Biochemist: The target is a blue (type 1) copper domain-containing protein from Flavobacteriaceae: MKQFQYYFRNVLIASILLLGGFGLKDNIIQEPQVHTVEIIKMKFVPQHLTVKKGDKVIWINKDYILHDVTDEKNGKWTSKPFGKGKNWSKIITHDEDYFCSLHKVMKGTIKISS

The starting binder is a nanobody: QWQLVESGGGLVQAGGSLRLSCTASGFISSFYEVGWYRQTAGNEREWVAAIFRSGSTYYADSVKGRFTISRDNAKNTVYLQMNSLKPEDTAVYYCAAGRRRGSSPSDYVVYWGQGTPVTVSS

Co-folded model of the target and the binder:
């Protein structure tokens, strides 16, 4: 009698934990996407990118000349210069306006979709 | 018709020094930027150092503390002083100079020299 009630109680607790685990997990696909921006012919390609919050953007320099990716609003972040075939990446949590600080006419944007 | 001519390459022992020159056929000061690049067989050119019209200089991590870029506007020449040379520095070294010819990003033009070979023997 006591052995069966102990066993049944433990089985019930284990079943509750399994259901609770499923109920609390984000079972919707929320994995971050990775987007690529090419730096080529003095341009960011695509120049204007739309992402979801938490997505990653990778900039790849395909020009032989030096480029960077720098925050235009207040200069709070920069890739620092990188050469051909090198890349830099950032997780996107806010809308971004950015530019190449070495070639200030080169501008790009990242917008988070609503 | 811009011409950039590199000189000063050659054979040097590891730990040695070379000074490369990049001389422009016109005024070097008309360029917004001048850089040094290098290429080994089977690879793309890799950036080494750059000097901007403002006087700002930049270096690849592999050469920081060993290489120095400088400019002499009177001689229309940009120099790369290469100290503490390593066998890994063996390459053909190219000068490249960039300037804007219009208001669009695609109006930025880069001119290249023909290259000067550098060999660093162990």
């Amino acid at each position: 009698m006591k052995q069966f009630q102990y066993y049944f109680r433990n089985v019930l607790i284990a079943s509750i934990l399994l259901l609770g685990g499923f109920g609390l997990k984000d079972n919707i696909i929320q994995e971050p996407q990775v987007h690529t921006v090419e730096i080529i012919k003095m341009k960011f390609v695509p120049q204007h990118l739309t992402v979801k919050k938490g997505d990653k953007v990778i900039w790849i320099n395909k020009d032989y000349i030096l480029h960077d990716v720098t925050d235009e609003k207040n200069g709070k972040w920069t890739s620092k210069p990188f050469g051909k075939g090198k890349n830099w990446s950032k997780i996107i949590t806010h809308d971004e306006d950015y530019f190449c600080s070495l070639h200030k006419v080169m501008k790009g944007t990242i917008k988070i979709s609503s | 018709q811009w011409q950039l001519v590199e000189s000063g390459g050659g054979l040097v022992q590891a730990g040695g020094s070379l000074r490369l020159s990049c001389t422009a056929s016109g005024f070097i000061s008309s360029f917004y930027e001048v850089g040094w690049y290098r290429q080994t067989a089977g690879n793309e050119r890799e950036w080494v150092a750059a000097i901007f019209r403002s006087g700002s200089t930049y270096y690849a991590d592999s050469v920081k503390g060993r290489f120095t870029i400088s400019r002499d506007n009177a001689k229309n020449t940009v120099y790369l002083q290469m100290n503490s040379l390593k066998p890994e520095d063996t390459a053909v070294y190219y000068c490249a100079a960039g300037r804007r010819r219009g208001s669009s990003p695609s109006d930025y033009v880069v001119y290249w020299g023909q290259g000067t070979p550098v060999t660093v023997s162990s």

All structures and binding outcomes here are computed predictions, not measurements.

The first step is S56L, at a CDR2 serine with no lasting target contact. Should I expect it to boost binding?

Structural biologist: No, expect essentially no change. Leucine doesn't engage the target either, so the starting design remains the incumbent, the one to build on and beat.

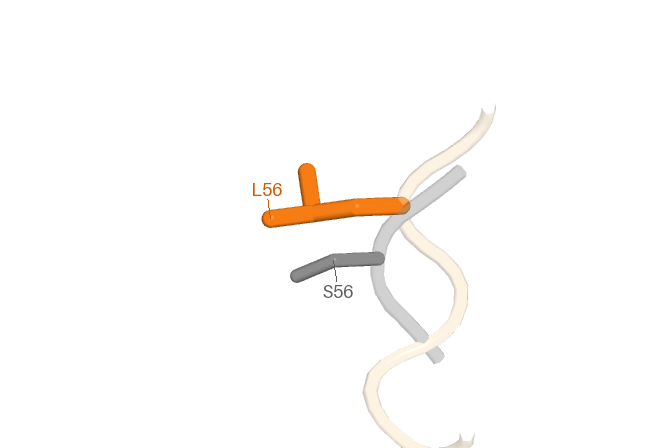
S56L, with the old side chain gray and the new orange; target residues, otherwise blue, are too distant to appear. Only one of the repeated predictions is pictured each time, with dashes for its possible hydrogen bonds; only those that persist from model to model count as bonds in the text.

Biochemist: Binder Y108, in CDR3, rests against target M42, I65 and H103. Assume Y108L is introduced. Is binding predicted to drop?

Structural biologist: Yes, it's predicted to drop. Leucine keeps target M42 and I65 but loses H103, and binder E33 moves its hydrogen bond from that histidine to target L66's backbone. Tyrosine's ring probably helps secure the histidine.

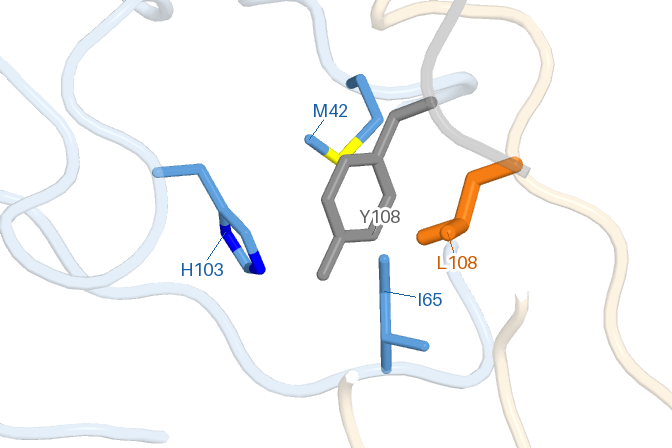
Y108L beside target M42, I65 and H103.

Biochemist: Binder Y58, in CDR2, lies against target P81 and L102. How does Y58V look for binding?

Structural biologist: Very poor; predicted binding deteriorates sharply. No reliable pose emerges, though valine is plausibly too small to replace the ring.

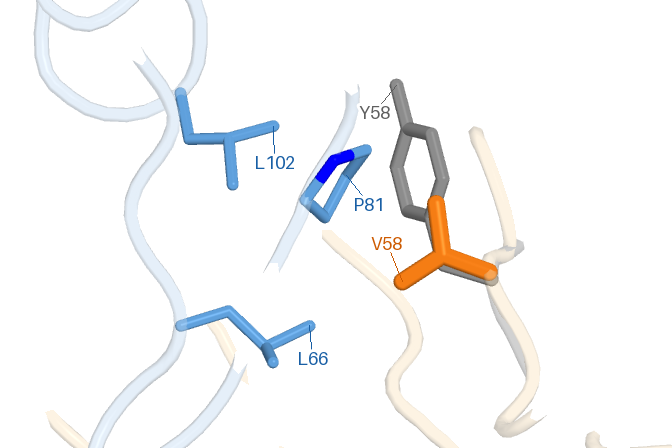
Y58V with target L66, P81 and L102.

Biochemist: Should I expect a boost from Y108T, replacing the ring that meets target M42, I65 and H103?

Structural biologist: No, expect a steep decline. The nanobody can't be placed with confidence. Threonine is probably too short and polar for this largely hydrophobic patch.

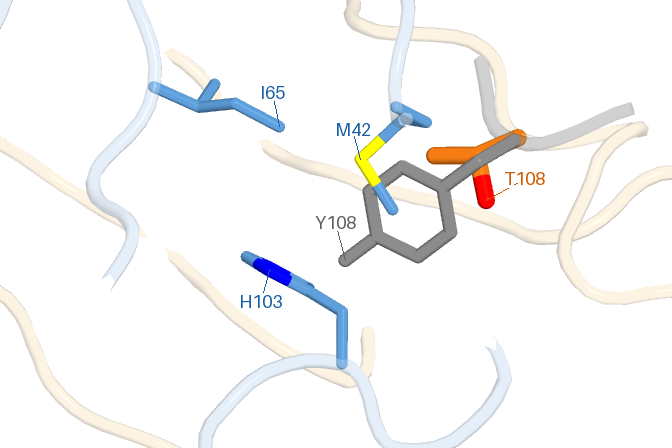
Y108T overlaid on the earlier design's pose, with target M42, I65 and H103.

Biochemist: Assume Y58W enlarges the ring touching target P81 and L102. Is binding predicted to drop?

Structural biologist: No, it's predicted to stay about level. Tryptophan keeps target P81 but not L102, suggesting another broad aromatic face can serve. The incumbent retains tyrosine.

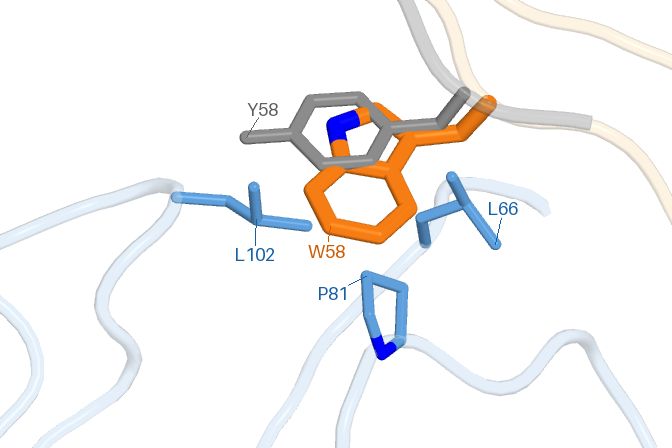
Y58W near target L66, P81 and L102.

Biochemist: Binder E33, in CDR1, hydrogen-bonds to target H103. How does E33Y look?

Structural biologist: Poor; modelled binding is far weaker, and the pose becomes uncertain. A bulky ring probably can't reproduce the carboxylate's bond to histidine.

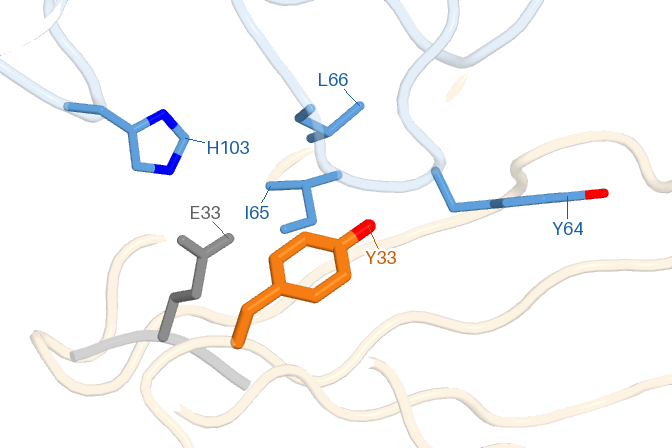
E33Y with target Y64, I65, L66 and H103.

Biochemist: Y108E puts an acid where tyrosine contacts target M42, I65 and H103. Should I expect a boost?

Structural biologist: No, expect a large decline, with no convincing bound arrangement. Losing the ring and burying a charge against methionine and isoleucine are both likely costly.

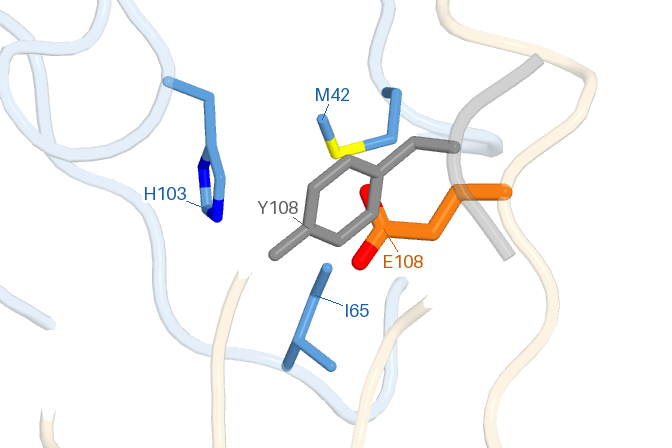
Y108E alongside target M42, I65 and H103.

Biochemist: Binder V110, in CDR3, touches target I65. With V110W, is binding predicted to drop?

Structural biologist: Yes, a drop is predicted. Tryptophan still reaches target I65, but binder Y108 no longer does, so the extra bulk may crowd its neighbour.

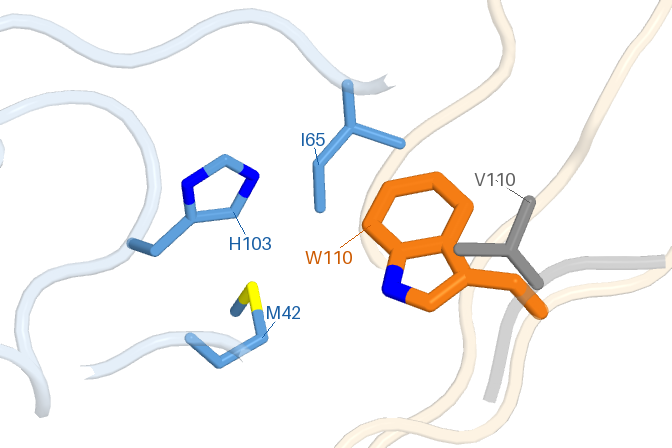
V110W with target M42, I65 and H103.

Biochemist: Binder R101, also in CDR3, has no consistent target contact. How does R101S look?

Structural biologist: Promising: predicted binding improves, making this the incumbent. Serine has no steady partner either. Binder Y58 picks up target L66, but that also happens with S56L without benefit, so the contacts don't explain the gain.

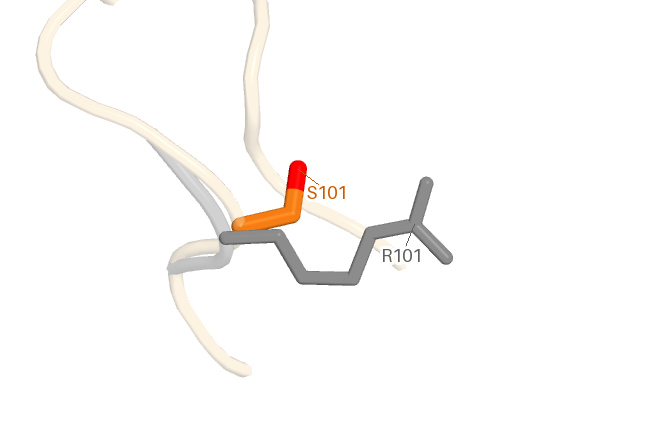
R101S, with no target residue near enough to draw.

Biochemist: Binder Y58 now touches target L66, P81 and L102. Should I expect Y58D to boost binding?

Structural biologist: No, expect a severe decline. There is no trustworthy pose, and a short, charged side chain seems ill suited to two leucines and a proline.

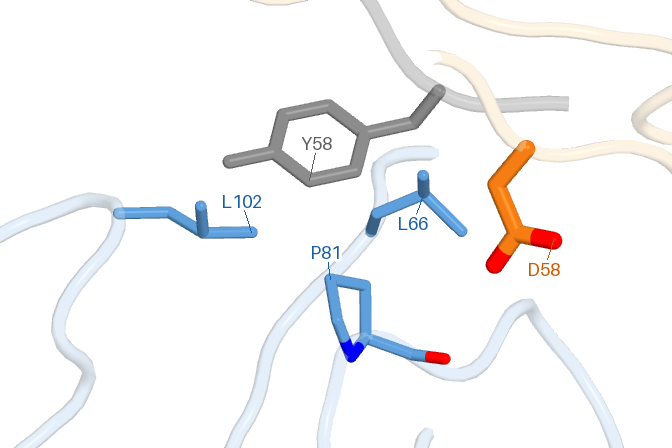
Y58D beside target L66, P81 and L102.

Biochemist: Binder P105, in CDR3, sits against target V105. Assume P105L is introduced. Is binding predicted to drop?

Structural biologist: Yes, it's predicted to fall. Leucine adds target M42 and M106, while the binder's framework Y37 loses target Y64. Proline's restraint on the loop may matter more than extra contact.

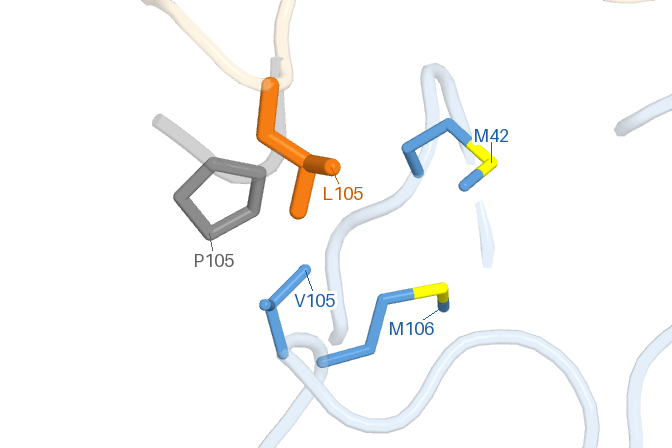
P105L with target M42, V105 and M106.

Biochemist: In the incumbent, E33 leans on target I65 and hydrogen-bonds to H103. How does E33D look?

Structural biologist: Poor; computed binding deteriorates greatly. Aspartate only grazes those residues, and binder Y32 loses its hydrogen bond to target L102's backbone. The charge is unchanged, so glutamate's extra reach appears to matter.

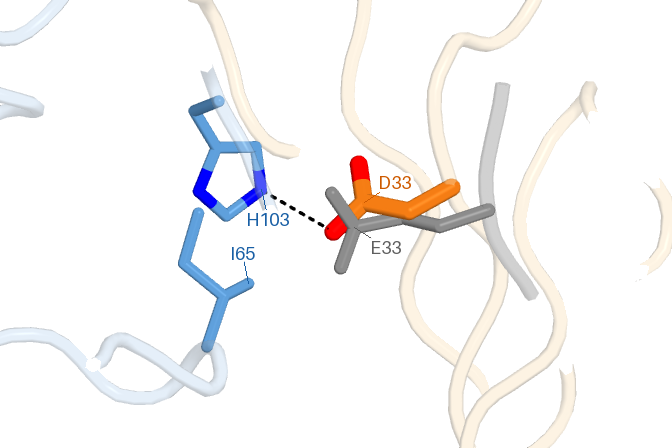
E33D near target I65 and H103.

Biochemist: Binder S106, in CDR3, just brushes target K41 and K43. Should I expect S106R to boost binding?

Structural biologist: No, expect about the same. Arginine lies along target K43, but repulsion between their positive charges may cancel the added packing. Serine stays.

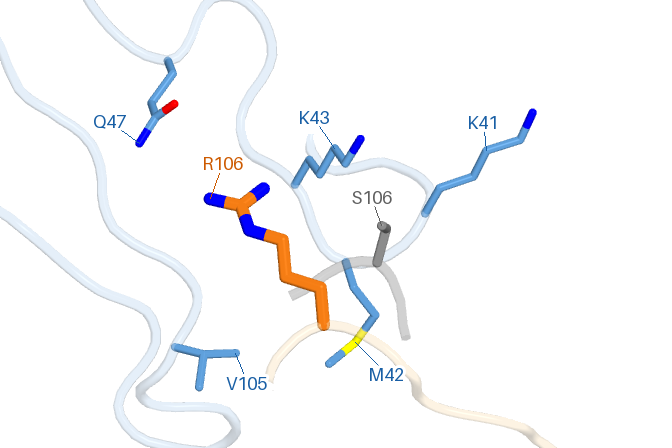
S106R among target K41, M42, K43, Q47 and V105.

Biochemist: Assume E33T replaces the glutamate contacting target I65 and H103. Is binding predicted to drop?

Structural biologist: Yes, it's predicted to plunge. Threonine holds no contact and the nanobody shifts. Its framework finds new interactions with target Y64, F82 and K86, but binder Y32 loses target L102 and H103, and binder Y58 also loses that leucine. Glutamate seems to anchor the pose.

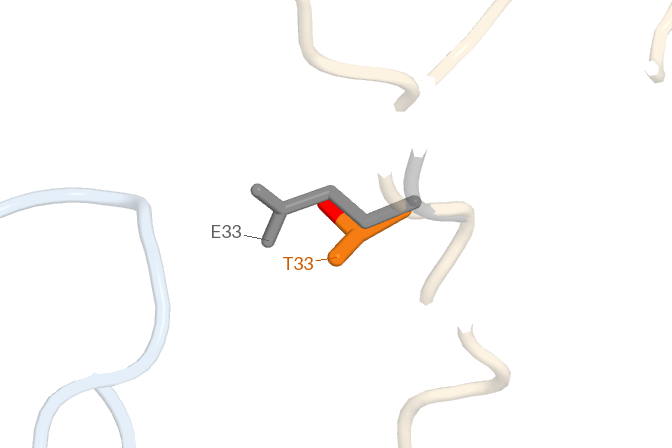
E33T, with the old binder overlaid on the new pose and no target residue within drawing range.

Biochemist: How does Y58V look with R101S in place, where the tyrosine touches target L66, P81 and L102?

Structural biologist: Poor again; predicted binding is much weaker, with no dependable pose. The apparent need for a ring persists.

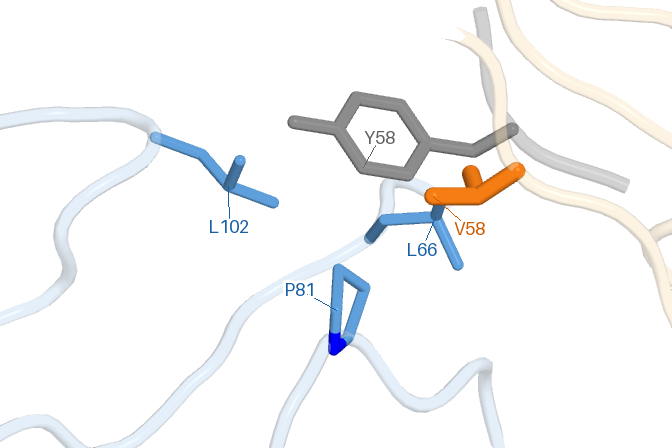
Y58V alongside target L66, P81 and L102.

Biochemist: Binder R100, in CDR3, contacts target V105. Should I expect R100H to boost binding?

Structural biologist: Yes, a boost is likely, and the mutation joins R101S in the incumbent. Histidine touches the same valine, so contacts alone don't explain it. Perhaps a compact, mostly neutral ring suits that nonpolar partner better.

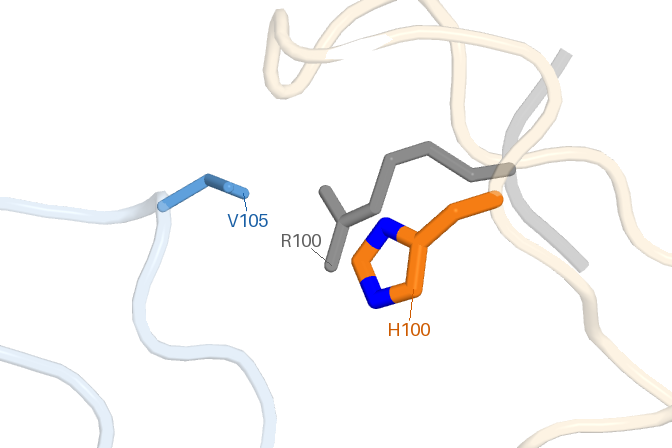
R100H beside target V105.

Biochemist: Assume Y58I replaces the ring lying on target L66, P81 and L102. Is binding predicted to drop?

Structural biologist: Yes, it's predicted to drop heavily. Isoleucine keeps those partners, although binder H100 loses target V105. Hydrophobicity alone seems insufficient; a broad, flat side chain probably seats the nanobody better.

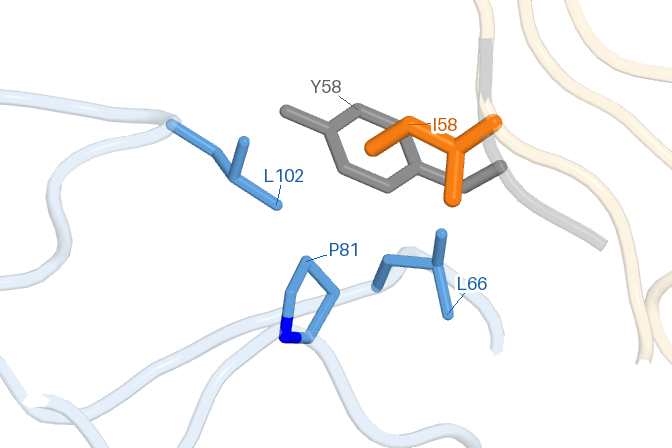
Y58I with target L66, P81 and L102.

Biochemist: Binder A50, in CDR2, scarcely reaches target L66. How does A50P look?

Structural biologist: Promising: modelled binding improves, so the incumbent takes it. Proline settles against target L66, though binder Y37 loses target Y64. Its ring plausibly fills space that alanine leaves open.

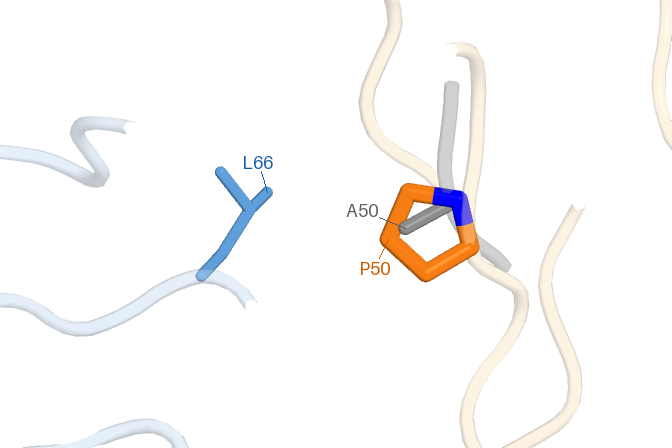
A50P next to target L66.

Biochemist: Binder P105 now nestles against target M42, V105 and M106. Should I expect P105L to boost binding here?

Structural biologist: No, expect a decline. Leucine merely skims target V105, and binder Y108 loses target I65. Both leucine substitutions fare worse despite different contacts, which again suggests proline shapes the loop.

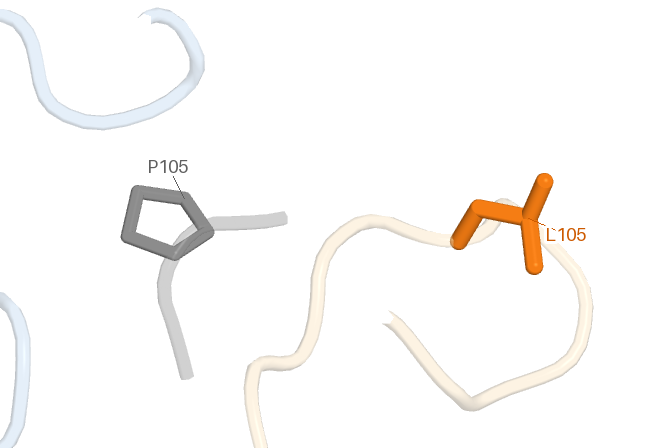
P105L, with the old binder overlaid on the new pose and no target residue close enough to show.

Biochemist: Which design comes out best overall?

Structural biologist: The one carrying A50P, R100H and R101S, predicted to bind far better than the start, with a confidently modelled interface: QWQLVESGGGLVQAGGSLRLSCTASGFISSFYEVGWYRQTAGNEREWVAPIFRSGSTYYADSVKGRFTISRDNAKNTVYLQMNSLKPEDTAVYYCAAGRHSGSSPSDYVVYWGQGTPVTVSS

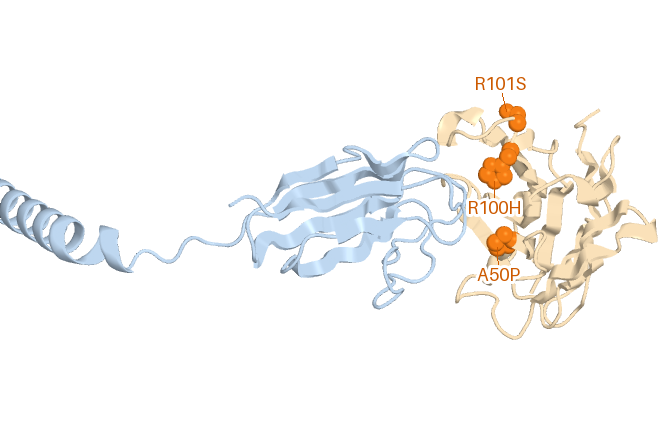
The final complex, with the target pale blue, the binder pale orange and the side chains from A50P, R100H and R101S as orange spheres.

Biochemist: So what does this target want from a binder?

Structural biologist: The predictions favor close packing over its largely hydrophobic loops, anchored by hydrogen bonds from binder E33 to target H103 and from binder Y32 to target L102's backbone. They favor a large aromatic at binder position 58, by target P81, and tyrosine at 108, across target M42, I65 and H103. Binder Y37, R45, W47, F52 and W112 add packing, though no mutation tests them.

Around that core, they prefer compact binder residues: proline at 50 and 105, valine at 110, and histidine at 100 and serine at 101 in place of arginines. Avoid shortening or replacing the binder's E33, putting nonaromatic residues at 58 or 108, or adding bulk at 105 or 110.